The site on this DUF6894 domain-containing protein from Microvirga posed a problem of mixed chemistry. Acidic loop residues lay alongside nonpolar strand residues, while a helical stretch presented arginines, a glutamate and isoleucines, so a binder had to accommodate both signs of charge as well as hydrophobic surface. The binder was a nanobody. All structures and binding outcomes described here were predicted computationally, and none was measured.

Target sequence: MARYYFDIHDGAQSVRDDDGAEFDSLDAAVQAATRSAAEIGTIRLGRGDTRDVVIEVRDERSQRVCTVKASMDREREEYYRLSVVG

Starting nanobody: AVQLQASGGGFVQPGGSLRLSCAASGFTFSLYAMGWFRQAPGKEREFVSSISYDGDITNYADSVKGRFTISRDNSKNTVYLQMNSLRAEDTATYYCAKLYSFTDPSLAARWGQGTQVTVSS

Here is the predicted structure of the unmutated complex.
Amino acid sequence: MARYYFDIHDGAQSVRDDDGAEFDSLDAAVQAATRSAAEIGTIRLGRGDTRDVVIEVRDERSQRVCTVKASMDREREEYYRLSVVG
Amino acid sequence: AVQLQASGGGFVQPGGSLRLSCAASGFTFSLYAMGWFRQAPGKEREFVSSISYDGDITNYADSVKGRFTISRDNSKNTVYLQMNSLRAEDTATYYCAKLYSFTDPSLAARWGQGTQVTVSS
Repeated sequence: MARYYFDIHDGAQSVRDDDGAEFDSLDAAVQAATRSAAEIGTIRLGRGDTRDVVIEVRDERSQRVCTVKASMDREREEYYRLSVVG
Repeated sequence: AVQLQASGGGFVQPGGSLRLSCAASGFTFSLYAMGWFRQAPGKEREFVSSISYDGDITNYADSVKGRFTISRDNSKNTVYLQMNSLRAEDTATYYCAKLYSFTDPSLAARWGQGTQVTVSS
């Protein structure tokens, strides 16, 4: 178990996560961040908002250990690009 | 500091109604899903309802579907739970939570203090 933090950048705002949560592994934290970004992106796409949703995963030392990006494109129907930058 | 203050609990007769409120501060409320959970004595905390960050999508536990309604007002940093047709088995301490995901309630980031709901004759 280690604590990870999800900073959200949604094209309109940037929000630092001061709470974090415990995860069994970095992989588990990245999967959770991926789900979160995809959920935000899907809702926004339904409203015609195609701005990227980026979540930066930080560890307890405040080091960025992964970046997750959900990208949407309405011209080609709903389209997700899910990327991890470690 | 993140704070979540649940209120609106109380005693109510079976069939009655209550409205719970959860006032949030210390974070950007409009970017987070929110949830309601409950815990009866001797039982594990269980999921009740969740709502997406913008309020458009809601989820409910089967046991409350059709009786409870979650909503939020992002201009007031508040999430609500309207509880109708209350039953004795709804007796519990109710908690609100900041969630990273509205579809996976195990991803709670912060729990509020609870408010007691007691349904009894």

Numbering runs sequentially along each chain, without an antibody scheme, and residues belong to the nanobody unless assigned to the target.

## Mutant 1

Changing D to S at position 56 improved the modelled interface, and the mutation was carried forward. This CDR2 aspartate had formed a salt bridge with target R47, whereas serine only grazed target I43 and R47. Since D54 already paired with that arginine, a second carboxylate may have been costly to desolvate.

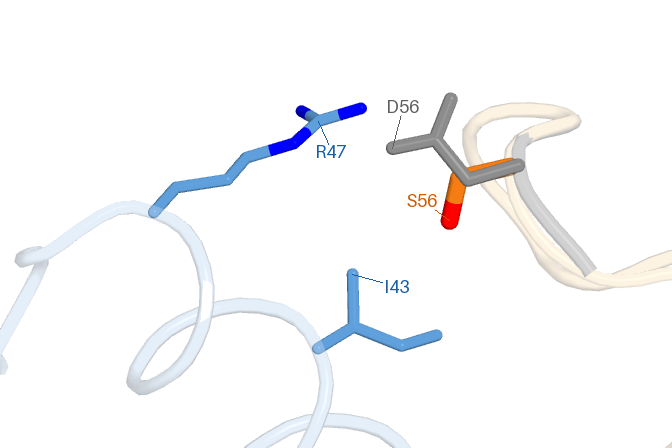
D to S at position 56, with the old side chain gray, the new one orange, and target I43 and R47 blue. These views use one predicted model apiece and draw its polar contacts as dashes; a bond that most other predictions lack is treated as absent in the text.

## Mutant 2

Combining A to G at position 33, Y to Q at position 100 and R to Y at position 110 gave a mutant that ranked far lower. It could not be placed reliably on the target. In CDR3, Y100 had packed against target F6, D17 and G20 and made hydrogen bonds, while R110 had paired with target D19. Those losses were likelier causes than the change to A33, which had no stable contact.

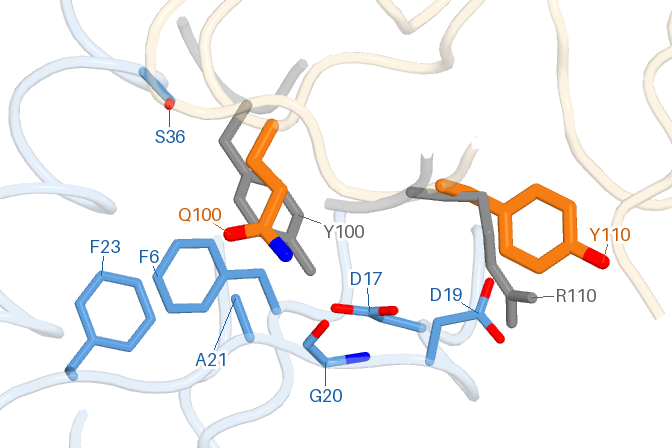
Y to Q at position 100 and R to Y at position 110, near target F6, D17, D19 and G20.

## Mutant 3

With S to G at position 101, the modelled interaction became much weaker. Serine had rested against target R35 and hydrogen-bonded to target E39, which glycine hardly reached. T103 and R110 also lost packing, suggesting a looser CDR3.

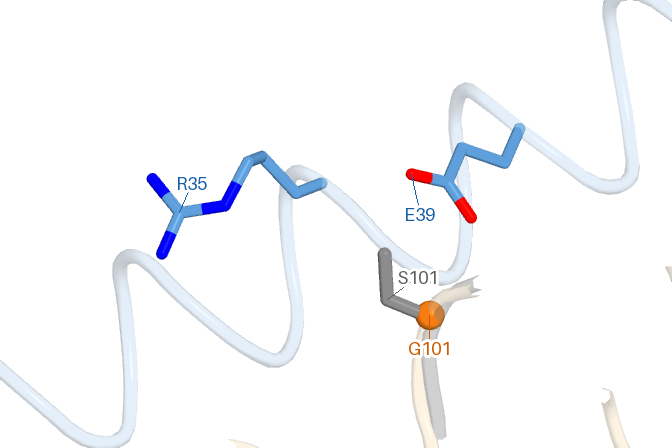
S to G at position 101, beside target R35 and E39.

## Mutant 4

The mutant carrying S to D at position 56, Y to G at position 100 and R to Y at position 110 scored far below the best design so far. No dependable binding mode emerged. The restored aspartate was already disfavored, and removing both the Y100 ring and the R110 charge probably compounded the cost.

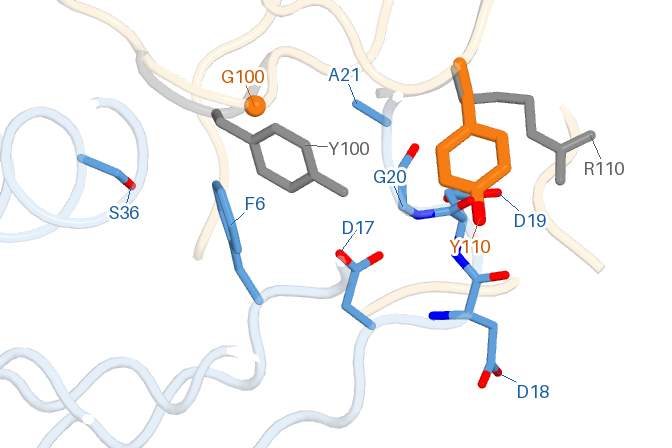
Y to G at position 100 and R to Y at position 110, overlaid on the earlier pose near target F6, D17 and D19.

## Mutant 5

Predicted binding was far weaker after Y to W at position 53, F to L at position 102 and R to N at position 110. Between them, Y53 and F102 had covered target E39, I40 and I43, and asparagine lacked the charge that had attracted target D19. The new geometry was too uncertain to separate these effects.

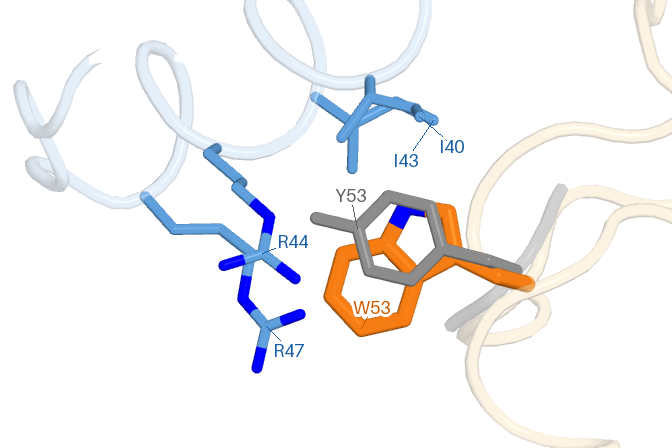
Y to W at position 53, with target I40, I43, R44 and R47.

## Mutant 6

The modelled interface deteriorated sharply on changing S to F at position 101. Phenylalanine lay against target S36 but had no hydroxyl for target E39. K98 lost its salt bridge to target D17, and F102 and L107 lost helix contacts. Together with the glycine result, this suggested a need for a small polar side chain.

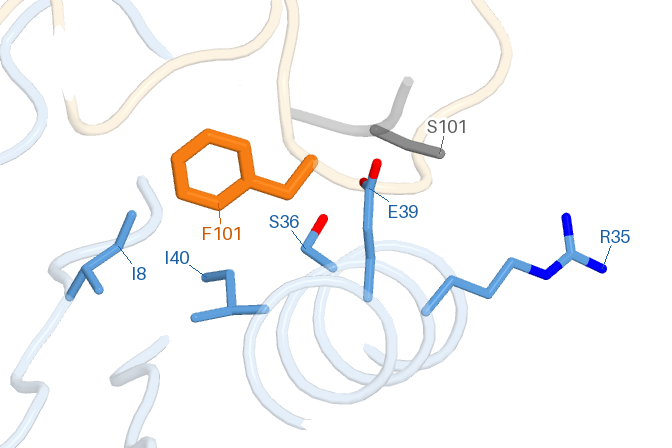
S to F at position 101, among target R35, S36 and E39.

## Mutant 7

Y to T at position 32, D to Q at position 54 and A to N at position 109 together ranked much lower. The complex could not be modelled with confidence. Y32 had contacted target I8 and D54 had paired with target R47, so the lost ring and charge were plausible causes, though the more peripheral A109 could not be excluded.

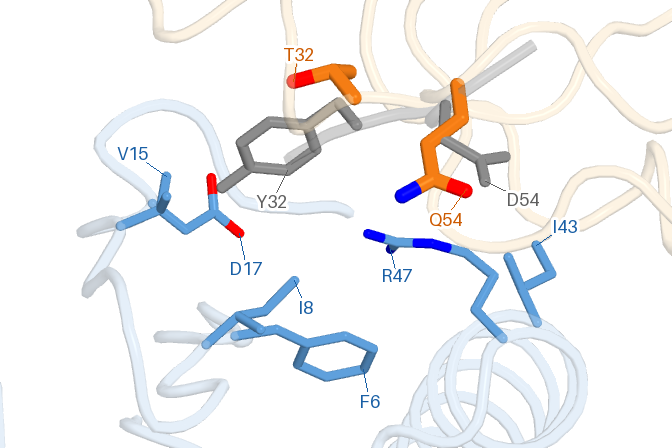
D to Q at position 54 and Y to T at position 32, with target I8, V15, I43 and R47.

## Mutant 8

The mutant with K to Y at position 98 was predicted to bind much more weakly. Lysine had bridged target D17 and D19 from the base of CDR3. The uncharged tyrosine scarcely met either, and T103 lost its packing against target E39.

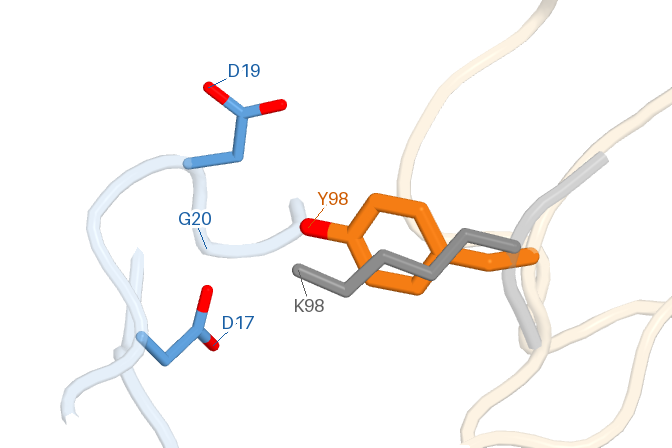
K to Y at position 98, facing target D17, D19 and G20.

## Mutant 9

On its own, R to Y at position 110 scored below the best design so far. Packing and a salt bridge with target D19 gave way to marginal contact. The drop was smaller than in mutants 2 and 4, implying that their other mutations had added to the damage.

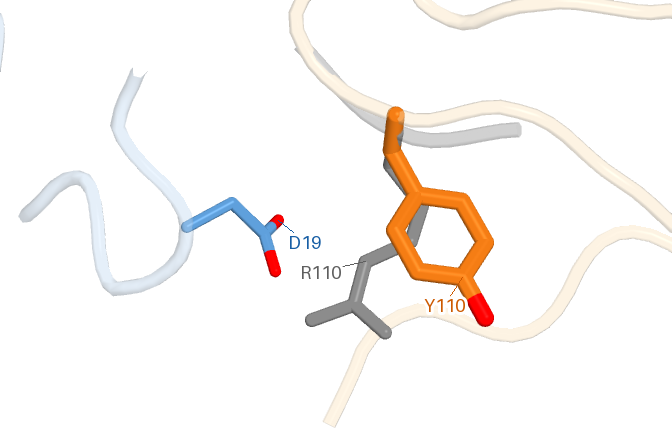
R to Y at position 110, beside target D19.

## Mutant 10

D to F at position 104 weakened the modelled interaction. The ring lay against target R35 in place of a salt bridge, while S101 and T103 lost packing. Nonpolar bulk appeared to be a poor substitute for charge here.

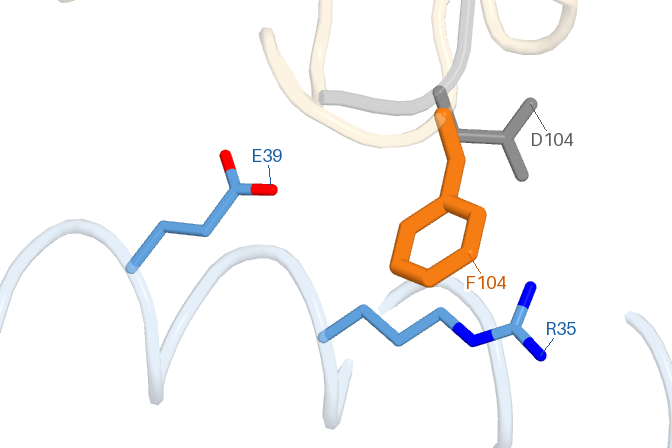
D to F at position 104, with target R35 and E39.

## Mutant 11

The design ranked lower with S to I at position 56. Isoleucine only brushed target R47, although D104 gained packing against target R35. The contacts did not clearly explain the decline.

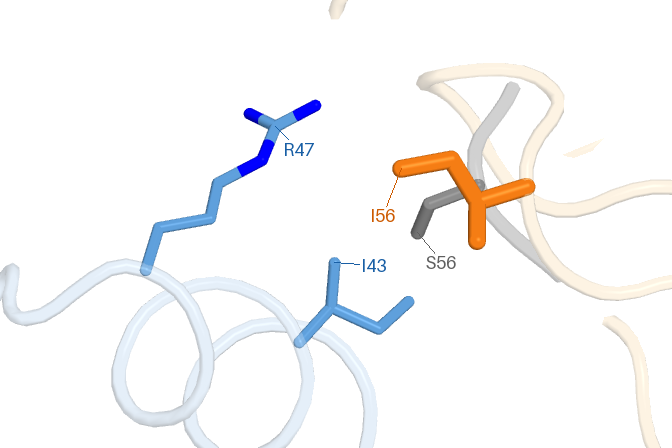
S to I at position 56, near target I43 and R47.

## Mutant 12

Pairing S to G at position 30 with D to S at position 54 made the modelled interaction far weaker. S30 in CDR1 had merely skimmed target Q13, so the loss of the salt bridge from D54 to target R47 was the likelier cause. F102 also lost its packing against target I43.

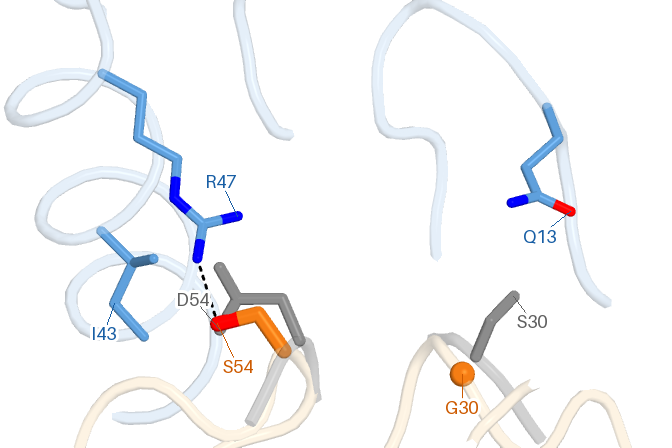
D to S at position 54 and S to G at position 30, with target Q13, I43 and R47.

## Mutant 13

After S to Y at position 56, T to S at position 103 and A to H at position 109, the modelled interface deteriorated greatly. Y56 made little contact, and S103 kept the hydrogen bonds to target E39. H109 and Y100 gained contact with target A21, but F102 and R110 lost packing, perhaps because histidine displaced CDR3.

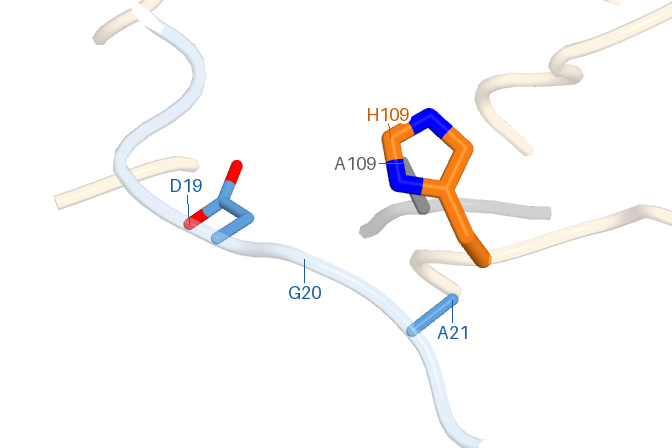
A to H at position 109, beside target D19, G20 and A21.

## Mutant 14

Y to M at position 53 with K to Q at position 98 scored above the best design so far, and both mutations were carried forward. Methionine contacted target E39 instead of target I40 and I43, while glutamine gave up both of the lysine's salt bridges. Y100 left target D17 and gained target F23, L31 reached target I8, and D54 met target I43. This repacking may have offset the lost charge pairs, but neither mutation could be credited alone.

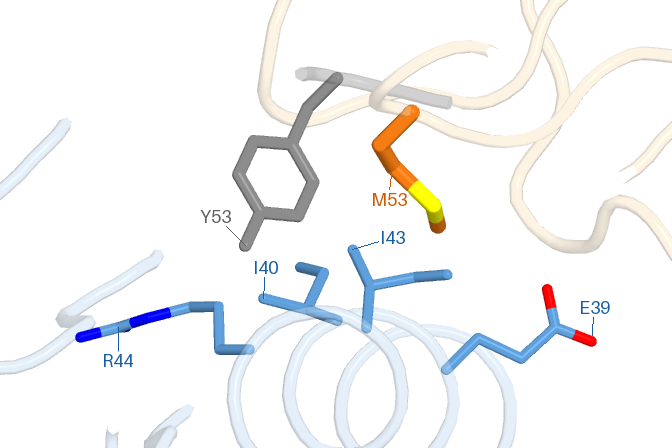
Y to M at position 53, with target E39, I40, I43 and R44.

## Mutant 15

R to I at position 110 ranked far lower and left the binding geometry uncertain. In the repacked interface, arginine had hydrogen-bonded to the backbone of target G20, despite lying near the like charge of target R3. An isoleucine side chain could not supply that bond, which may explain the drop.

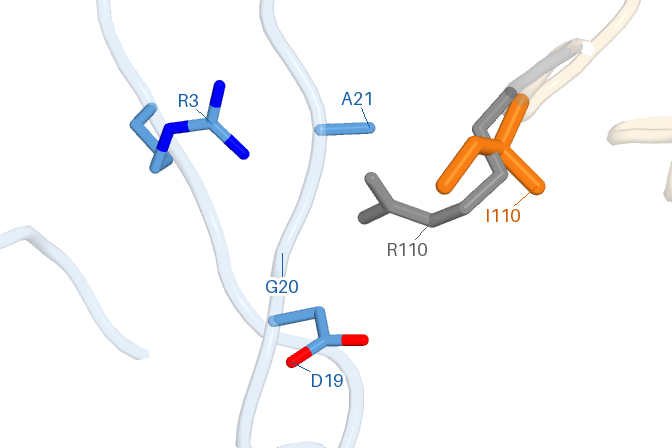
R to I at position 110, overlaid on the earlier pose near target R3, D19 and G20.

## Mutant 16

A mutant combining I to L at position 57, Y to F at position 100 and R to M at position 110 was predicted to bind far more weakly. No reliable complex was obtained. I57 had contacted target I43, and Y100 had nestled among target F6, A21, F23 and A32. The replacements kept similar bulk, hinting that the tyrosine hydroxyl or the arginine's polar head mattered.

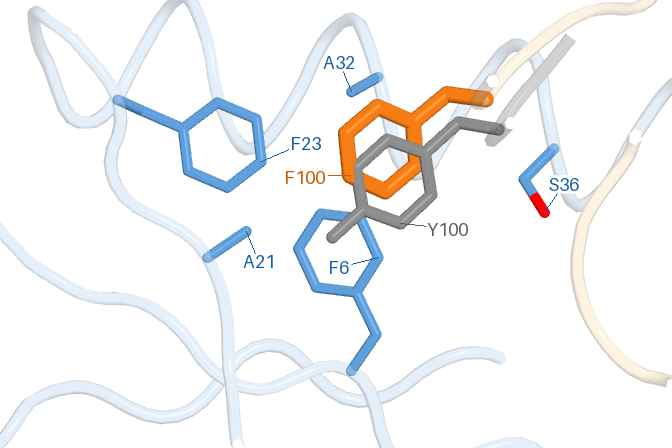
Y to F at position 100, among target F6, A21, F23 and A32.

## Mutant 17

M to F at position 53, T to S at position 103 and A to V at position 108 left the ranking essentially unchanged, and the mutant was not retained. F53 covered target I40 and I43, while D54 lost contact with the latter. S103 preserved hydrogen bonds to target R35 and E39, and V108 made no lasting contact.

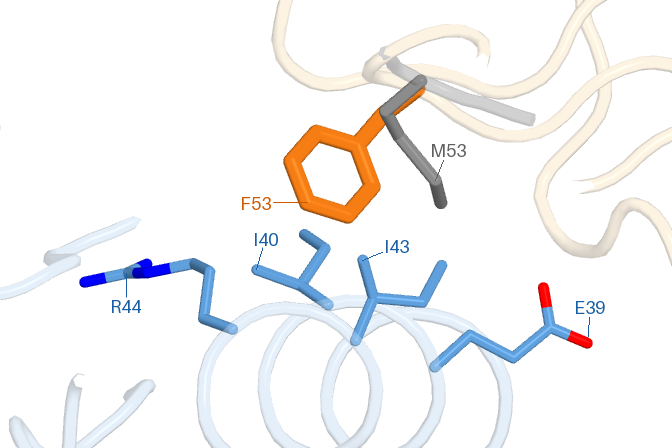
M to F at position 53, with target E39, I40, I43 and R44.

## Mutant 18

With Q to K at position 98, T to S at position 103 and A to V at position 108, the nanobody was predicted to bind more tightly, and all three mutations were kept. K98 regained a salt bridge to target D19, and Y100 returned to target D17. S103 added a backbone hydrogen bond to target E39, and V108 lightly touched target A21. Comparison with mutant 17 pointed to the lysine, although the two also differed at position 53.

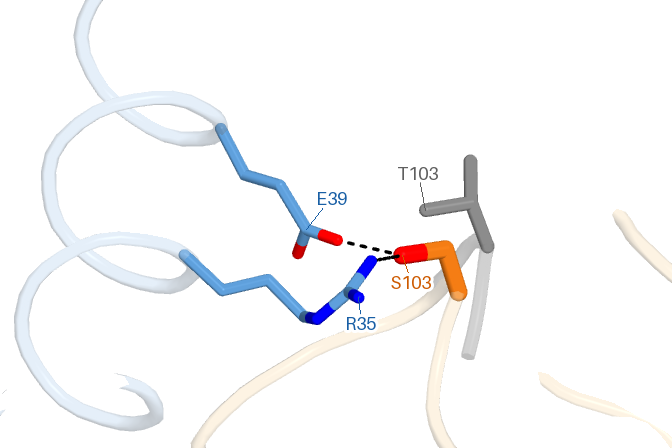
T to S at position 103, beside target R35 and E39.

## Overall ranking and site preferences

Mutant 18 was the best design overall and ranked far above the start, with a confidently predicted interface. Its net substitutions were M53, S56, S103 and V108.

Final nanobody: AVQLQASGGGFVQPGGSLRLSCAASGFTFSLYAMGWFRQAPGKEREFVSSISMDGSITNYADSVKGRFTISRDNSKNTVYLQMNSLRAEDTATYYCAKLYSFSDPSLVARWGQGTQVTVSS

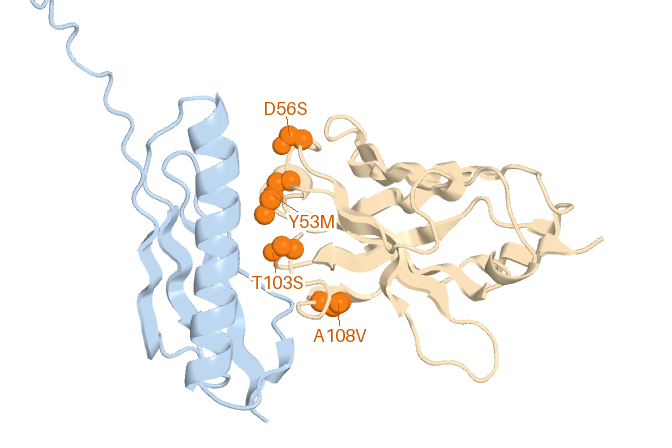
The final complex, with the target pale blue, the nanobody pale orange and side chains that differ from the start as orange spheres.

The predictions favored an interface carried mainly by CDR3. Tyrosine at position 100 combined packing with hydrogen bonding, while K98 and R110 complemented the target's acidic loop, although glutamine at 98 was accommodated alongside M53. Opposite target R35 and E39, the favored designs had small hydroxyl side chains at 101 and 103 and aspartate at 104.

In CDR2, they paired a single acid, D54, with target R47 and had serine at 56. M53, I57 and F102 covered the target's helical isoleucines, while L31 and Y32 in CDR1 lay against target V15 and I8. The predictions argued against glycine at 101, aspartate or isoleucine at 56, any tested replacement of R110, and aromatic rings in place of the polar residues at 98, 101 or 104.